How does a binder cover exposed hydrophobic side chains when a row of carboxylates lies right beside them? That is the chemical problem on our target, a polymerase beta nucleotidyltransferase domain-containing protein from Runella. The changes in binding described here come, like the structures, from computation rather than measurement.

Here is the target: MVSSFAFFDEIKNYLRQQRVTKAALFGSFARGEQHEFSDIDLAIEKEGMTFFELLQMEEDLEKLTQRKIDIVEFSAIKPSIRPYIIKDLIRLV

And here is our starting nanobody, numbered sequentially along its chain: QVQLVESGGGLVQAGGSLRLSCAASGYTSSIRGMGWYRQAPGKERELVAGIRWSDDSTYYADSVKGRFTISRDNAKNTVYLQMNSLKPEDTAVYYCAAKVSGEPDGLYWGQGTQVTVSS

Predicted structure:
């Protein structure tokens, strides 16, 4: 588990409020390799989400968590990075 | 404060091509992404294409996939929309938009540039 369960609860709540249907953590937080200032990497699925809504969601979550947030849609994951993302996923929504 | 200036619009025959440019100036270091919307007479403004600053990943509306290409010039803070195989239904005012970190909700907008595709 990460060092702060509170901000993951905040992330989960935010994503549900935004009607996100599927979300998973990947990267250093999913592997338990995070440091004090590690970025949070999220893969999400939301019906009808636009490009600029995704960017706004990143900023909103950065305000909530005080960390850089990198969001990718599950459907937009490039084949070259997909094995690394799939291997370590931790489901949030 | 970011200012966006579009250029490159005009009149073109169906099947033709145009290249739109959007130059960003001001406090551009906080741009998170830029893109293009269009609005045809009597219709709502729709997102056409976007490019994310962090990794240059792109978005396209289904109606333009395979015909339009968004790109940017890192050195000039400029995005381009290459529009090929133009159709009369692509006729619209095209607006550049930018999402900037730390700003209130919403987007910065350019003044728009008219694209007219004749049959």
């Amino acid at each position: 588990m990460v060092s702060s369960f509170a901000f993951f609860d905040e992330i989960k709540n935010y994503l549900r409020q935004q009607r996100v249907t599927k979300a998973a953590l990947f990267g250093s937080f999913a592997r338990g390799e995070q440091h004090e200032f590690s970025d949070i990497d999220l893969a999400i699925e939301k019906e009808g989400m636009t490009f600029f809504e995704l960017l706004q969601m990143e900023e909103d979550l950065e305000k909530l968590t005080q960390r850089k947030i990198d969001i990718v849609e599950f459907s937009a994951i490039k084949p070259s990075i997909r094995p690394y993302i799939i291997k370590d996923l931790i489901r949030l929504v | 404060q970011v200012q966006l200036v579009e250029s490159g619009g005009g009149l073109v025959q169906a099947g033709g091509s145009l290249r739109l440019s959007c130059a960003a100036s001001g406090y551009t270091s906080s741009i998170r992404g830029m893109g293009w919307y269009r609005q045809a007479p009597g219709k709502e403004r729709e997102l056409v294409a976007g490019i994310r600053w962090s990794d240059d990943s792109t978005y396209y509306a289904d109606s333009v996939k395979g015909r339009f290409t968004i790109s940017r010039d890192n050195a000039k803070n400029t995005v381009y929309l290459q529009m090929n195989s133009l159709k009369p239904e692509d006729t619209a005012v095209y607006y550049c938009a930018a999402k900037v970190s730390g700003e209130p909700d919403g987007l910065y907008w350019g003044q728009g540039t008219q694209v007219t595709v004749s049959s």

The target's helical surface offers Phe51, Phe52 and Leu55 next to Glu58, Glu59 and Glu62, with a strand nearby. The nanobody surrounds target Phe52 with Tyr37, Leu47, Ala97, Lys99 and Leu107, and meets Phe51 with Arg52 and Tyr59. Its Arg32, Arg52 and Lys99 pair with the glutamates. We compare each variant with the parent sequence, the best design up to that point.

We begin in CDR3 with p.Ala98Ile, p.Ser101Arg and p.Gly106Arg, which together are predicted to be neutral. Arg101 forms a salt bridge with target Glu62, whereas serine only brushed Glu59. Position 98 still just grazes target Phe52, and 106 has no lasting contact. The new ion pair brings no net gain in this company, so we keep the parent.

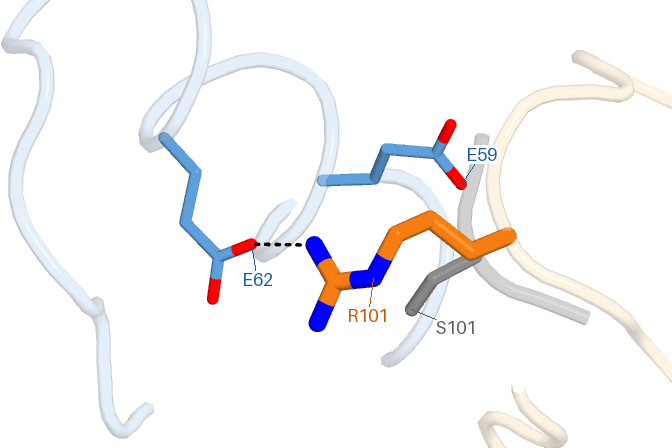
Here is p.Ser101Arg near Glu59 and Glu62, with the old side chain gray, the new one orange and target residues blue. Only one of the repeated predictions is pictured each time, with dashes for its possible hydrogen bonds; the text goes by what most predictions agree on, which may be fewer bonds.

With p.Ser101Asp and p.Asp105Asn, also in CDR3, computed binding goes up. Asp101 rests against target Glu59, placing like charge near it and Glu62, while position 105 loses its faint touch on Gln56. Binder Arg32 gains packing on target Leu55 and Glu58, and Lys99 loses its hydrogen bond to Gln56. The extra packing may help, but these contacts offer no clear explanation. Both replacements enter the parent sequence.

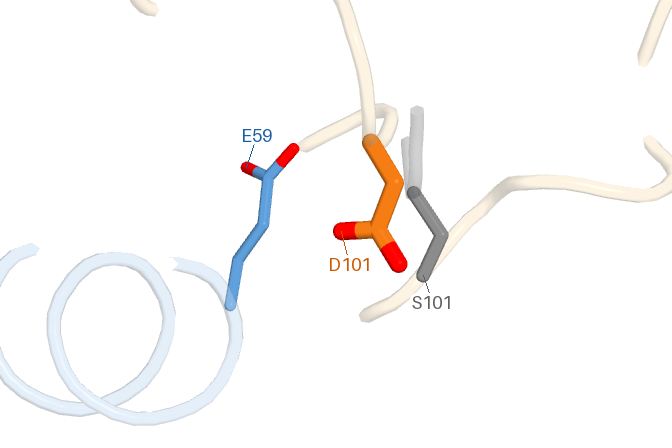
The replacement p.Ser101Asp is shown with target Glu59.

Combining p.Gly50Thr in CDR2 with p.Lys99Arg in CDR3 gives a much poorer predicted binder, with no reliable pose. Gly50 lay at the edge of target Phe51, while Lys99 ran across Phe52, Leu55 and Gln56 to pair with Glu59. Either larger side chain might crowd the interface, and we take neither.

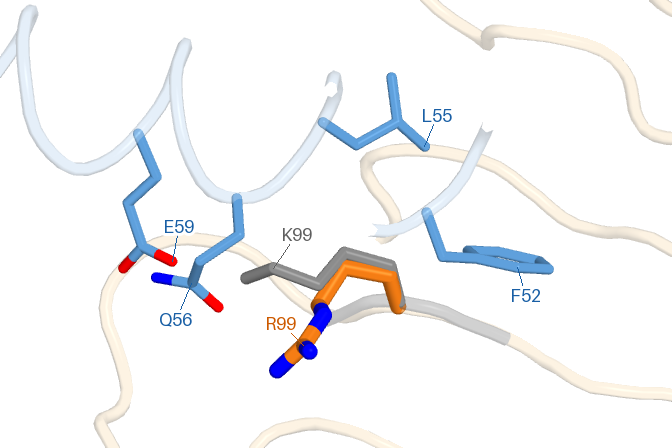
Overlaid on the parent's pose, p.Lys99Arg appears with target Phe52, Leu55, Gln56 and Glu59.

For p.Arg32Lys and p.Gly33Asp in CDR1, plus p.Asp101Tyr, predicted affinity decreases sharply. The model cannot settle on a complex, so we reason from the parent. There, Arg32 bridges target Glu58 and Glu62, Gly33 skims Phe52 and Leu55, and Asp101 leans on Glu59. A carboxylate beside those hydrophobic residues could be costly, though it is only one of three suspects.

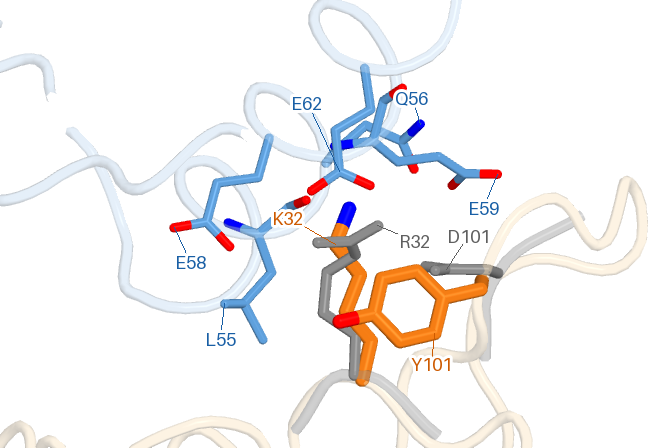
Here p.Arg32Lys and p.Asp101Tyr are superimposed on the parent's pose, near target Glu58, Glu59 and Glu62.

The pair p.Gly50Asp and p.Leu107Phe is predicted to be strongly deleterious, and its placement is uncertain. Binder position 50 borders target Phe51, an awkward spot for a charge, and a ring at 107 might not fit where leucine nestled against Phe52.

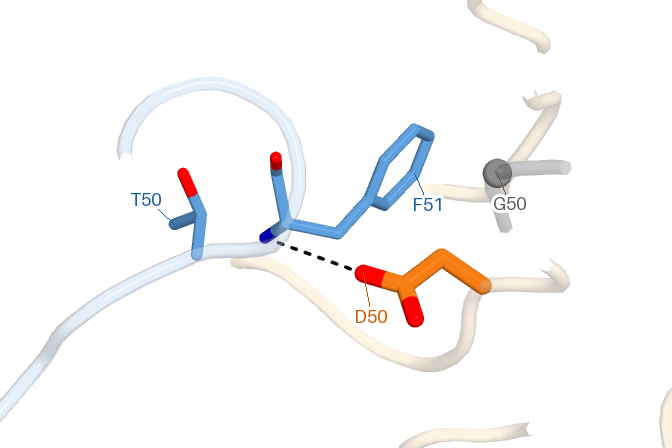
This view shows p.Gly50Asp with target Thr50 and Phe51.

When we make p.Arg32Tyr, p.Gly33Ile and p.Asp101Arg, computed binding goes down steeply, and no dependable pose emerges. Tyrosine cannot reproduce Arg32's salt bridges to the target, and isoleucine adds bulk near its Phe52 and Leu55. Arginine at 101 was tolerated in an earlier combination, which points tentatively toward the CDR1 changes.

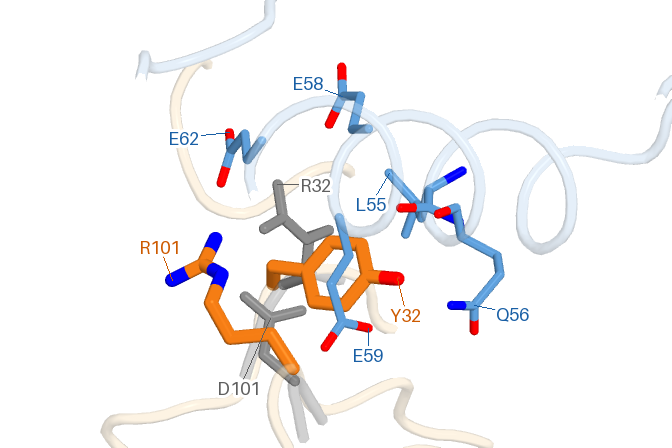
Placed on the parent's pose, p.Arg32Tyr and p.Asp101Arg are drawn with target Leu55, Glu58, Glu59 and Glu62.

Next come p.Lys99Leu and p.Asp101Ser, and predicted affinity is essentially unchanged. Leu99 keeps the packing on target Phe52, Leu55 and Gln56 but gives up the Glu59 salt bridge, while Ser101 removes a nearby repulsion. Binder Arg32 picks up target Glu59 as it releases Leu55, and Asn105 hydrogen-bonds to Gln56. These exchanges may cancel, and the parent stays.

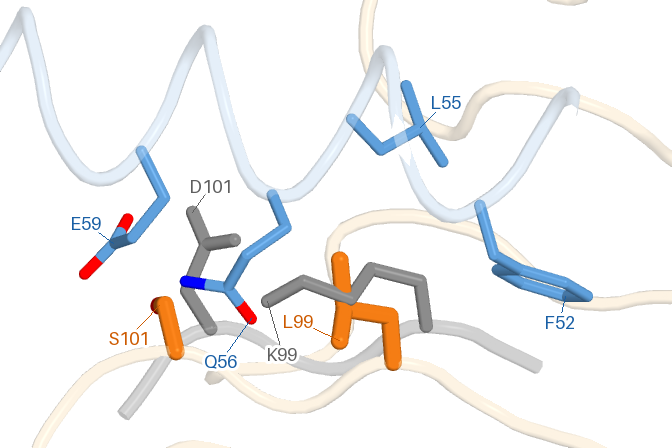
We see p.Lys99Leu and p.Asp101Ser alongside target Phe52, Leu55, Gln56 and Glu59.

In CDR2, p.Trp53Arg with p.Ser57Met yields a better predicted binder. Neither old residue held a steady contact, and Arg53 makes none either. Met57, however, reaches target Phe51, whose ring suits a flexible, nonpolar chain. That is a plausible source of the gain, although added positive charge could also help near an acidic surface. We carry both forward.

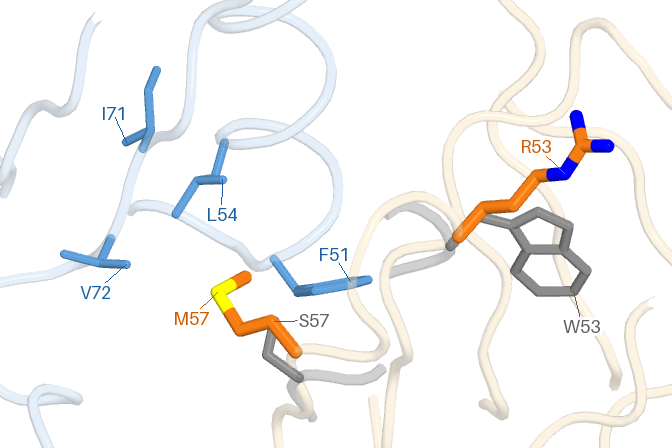
The replacements p.Ser57Met and p.Trp53Arg are pictured with target Phe51, Leu54, Ile71 and Val72.

The neighboring replacements p.Gly50Leu and p.Ile51Phe send computed binding far down, leaving no trustworthy pose. Both original residues only skimmed target Phe51. Light contact need not mean spare room, and these larger groups may disturb the fit.

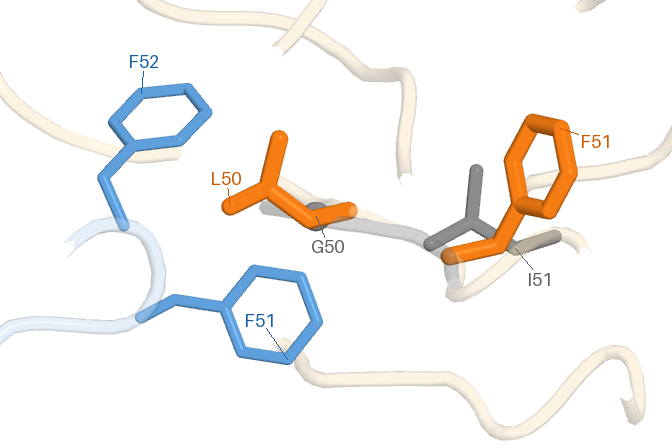
Shown here are p.Gly50Leu and p.Ile51Phe with target Phe51 and Phe52.

With p.Gly50Ser and p.Asp101Ser, predicted affinity decreases greatly, and again the pose is unresolved. Serine at 101, beside target Glu59, was compatible with an earlier neutral result, so suspicion falls on binder position 50. Perhaps even a small side chain is too much next to target Phe51.

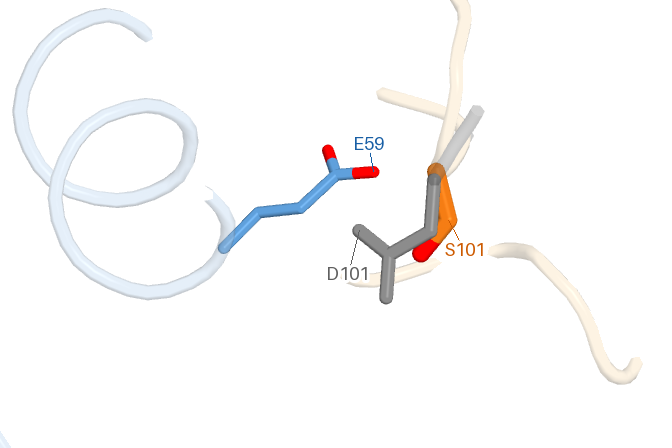
This close-up places p.Asp101Ser beside target Glu59.

Two conservative replacements, p.Arg32Lys and p.Leu107Ile, make a far poorer predicted binder. Lys32 retains the salt bridge to target Glu62 but loses the one to Glu58, along with packing on Leu55, Glu58 and Glu59. Ile107 still meets target Phe52, yet binder Leu47 no longer does. Charge and hydrophobicity are preserved, so shape and reach seem to matter.

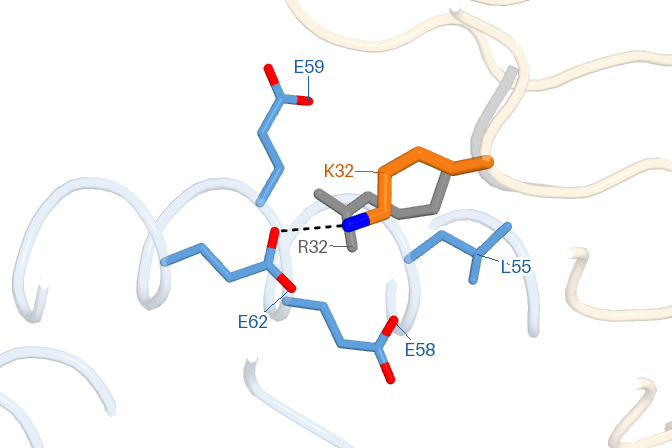
Target Leu55, Glu58, Glu59 and Glu62 accompany p.Arg32Lys in this view.

Together, p.Ile51Arg and p.Leu107Tyr are predicted to be deleterious. Tyr107 keeps contact with target Phe52 and adds a hydrogen bond to its backbone, while Arg51 grazes Phe51 as isoleucine did. The contacts do not account for the loss, and we keep the parent.

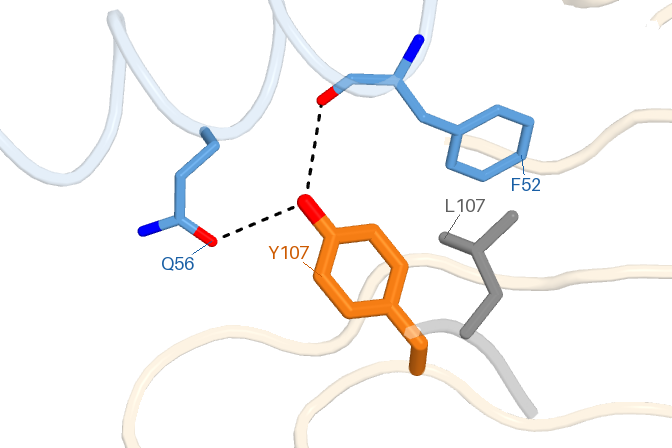
Here p.Leu107Tyr is drawn with target Phe52 and Gln56.

For p.Arg52Asn with p.Leu107Asp, computed binding goes down a long way. Arg52 packed against target Leu55, paired with Glu58 and hydrogen-bonded to the Ile71 backbone; the shorter asparagine makes only glancing contacts. Asp107 puts charge against target Phe52, from which binder Leu47 disengages. A new salt bridge from binder Arg53 to target Glu62 apparently cannot compensate.

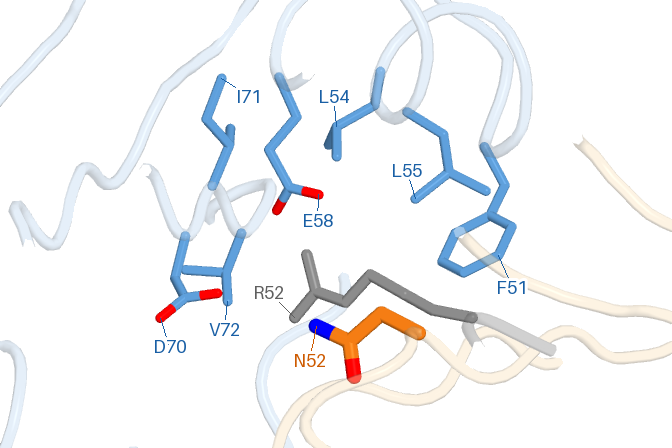
The replacement p.Arg52Asn appears among target Phe51, Leu55, Glu58 and Ile71.

Now take p.Met57Leu, p.Asp101Ser and p.Glu103Ser: predicted affinity decreases substantially. Leu57 only brushes target Phe51 and Ile71, Ser101 eases away from Glu59, and position 103 remains marginal to Gln56. Binder Arg32 and Ala97 also lose packing. Removing two acids might seem helpful here, but the looser fit probably outweighs any benefit.

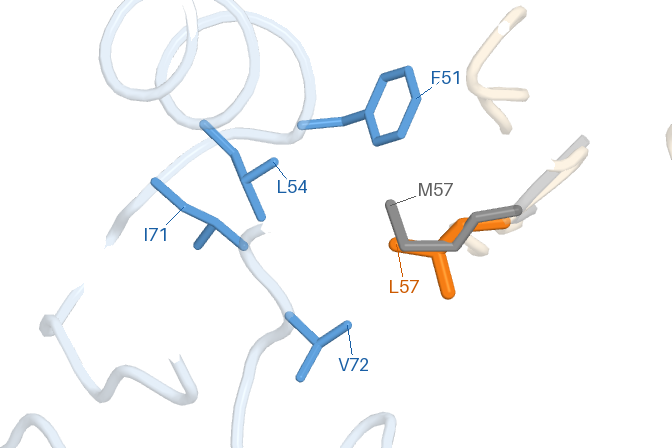
We see p.Met57Leu with target Phe51, Leu54, Ile71 and Val72.

The combination of p.Gly33Arg and p.Arg52Tyr is predicted to be highly deleterious, without a credible pose. Tyrosine cannot supply Arg52's salt bridge to target Glu58, and arginine at 33 may crowd Phe52 and Leu55, which glycine merely skimmed.

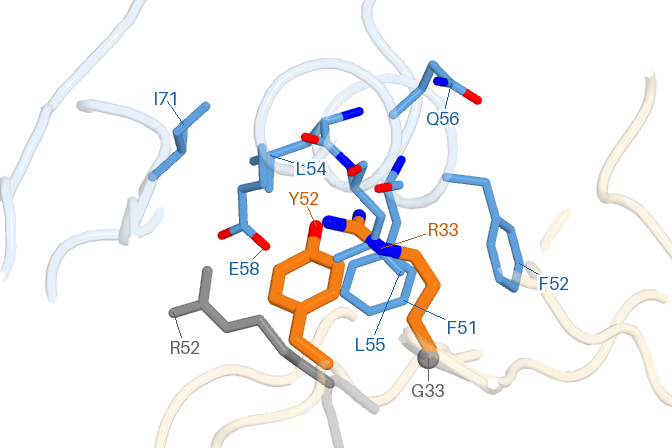
Laid over the parent's pose, p.Arg52Tyr and p.Gly33Arg are shown with target Phe51, Phe52, Leu55, Glu58 and Ile71.

With p.Met34Thr in CDR1 and p.Ile51Val and p.Ser54Lys in CDR2, predicted affinity increases. Positions 34 and 51 keep their faint contacts with the target's phenylalanines. Ser54 only grazed target Lys68, but Lys54 forms salt bridges with Glu58 and Asp70 and hydrogen-bonds to the Ile69 backbone. Linking helix and strand in this way is the likeliest explanation, though it is not tested alone. We keep all three.

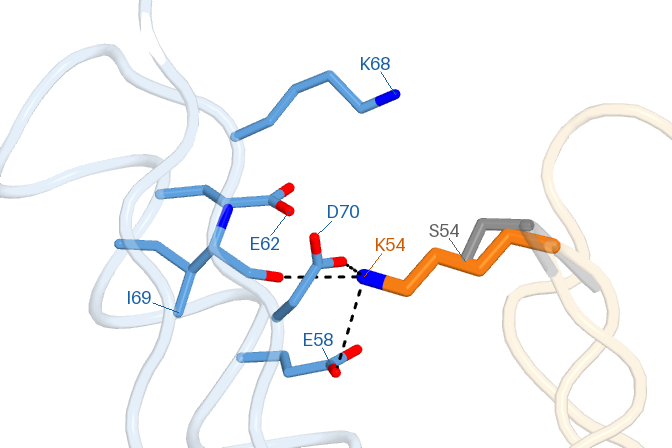
Here is p.Ser54Lys with target Glu58, Glu62, Lys68, Ile69 and Asp70.

That gives us the best design overall, carrying p.Met34Thr, p.Ile51Val, p.Trp53Arg, p.Ser54Lys, p.Ser57Met, p.Ser101Asp and p.Asp105Asn. It is a far better predicted binder than the start, with moderate confidence in the modelled interface.

Its sequence is: QVQLVESGGGLVQAGGSLRLSCAASGYTSSIRGTGWYRQAPGKERELVAGVRRKDDMTYYADSVKGRFTISRDNAKNTVYLQMNSLKPEDTAVYYCAAKVDGEPNGLYWGQGTQVTVSS

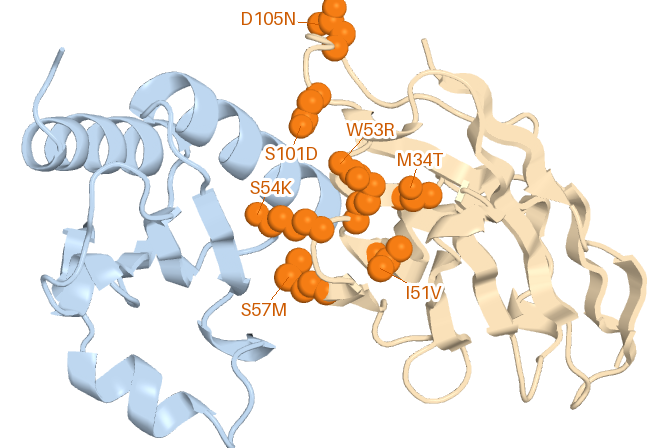
The whole final complex shows the target in pale blue and the binder in pale orange, with side chains that differ from the start as orange spheres.

So what does this target want? The predictions favor close nonpolar cover for its phenylalanines: binder Tyr37, Leu47 and Leu107 on Phe52, and Met57 and Tyr59 on Phe51. Position 99 supplies an aliphatic stretch, from lysine or, in one combination, leucine. For the target's acids, they favor long cationic side chains that make several contacts at once: Arg32 to Glu58 and Glu62, Arg52 to Glu58 and the Ile71 backbone, and Lys54 to Glu58, Asp70 and the Ile69 backbone. Position 101 appears more permissive, even accepting an acid.

The predictions argue against adding side chains at binder Gly33 or Gly50, or replacing Arg32, Arg52 or Leu107, even conservatively where that was tried. Each warning rests on combined replacements, but the pattern suggests preserving the snug fit at the hydrophobic center and extending contacts from CDR2.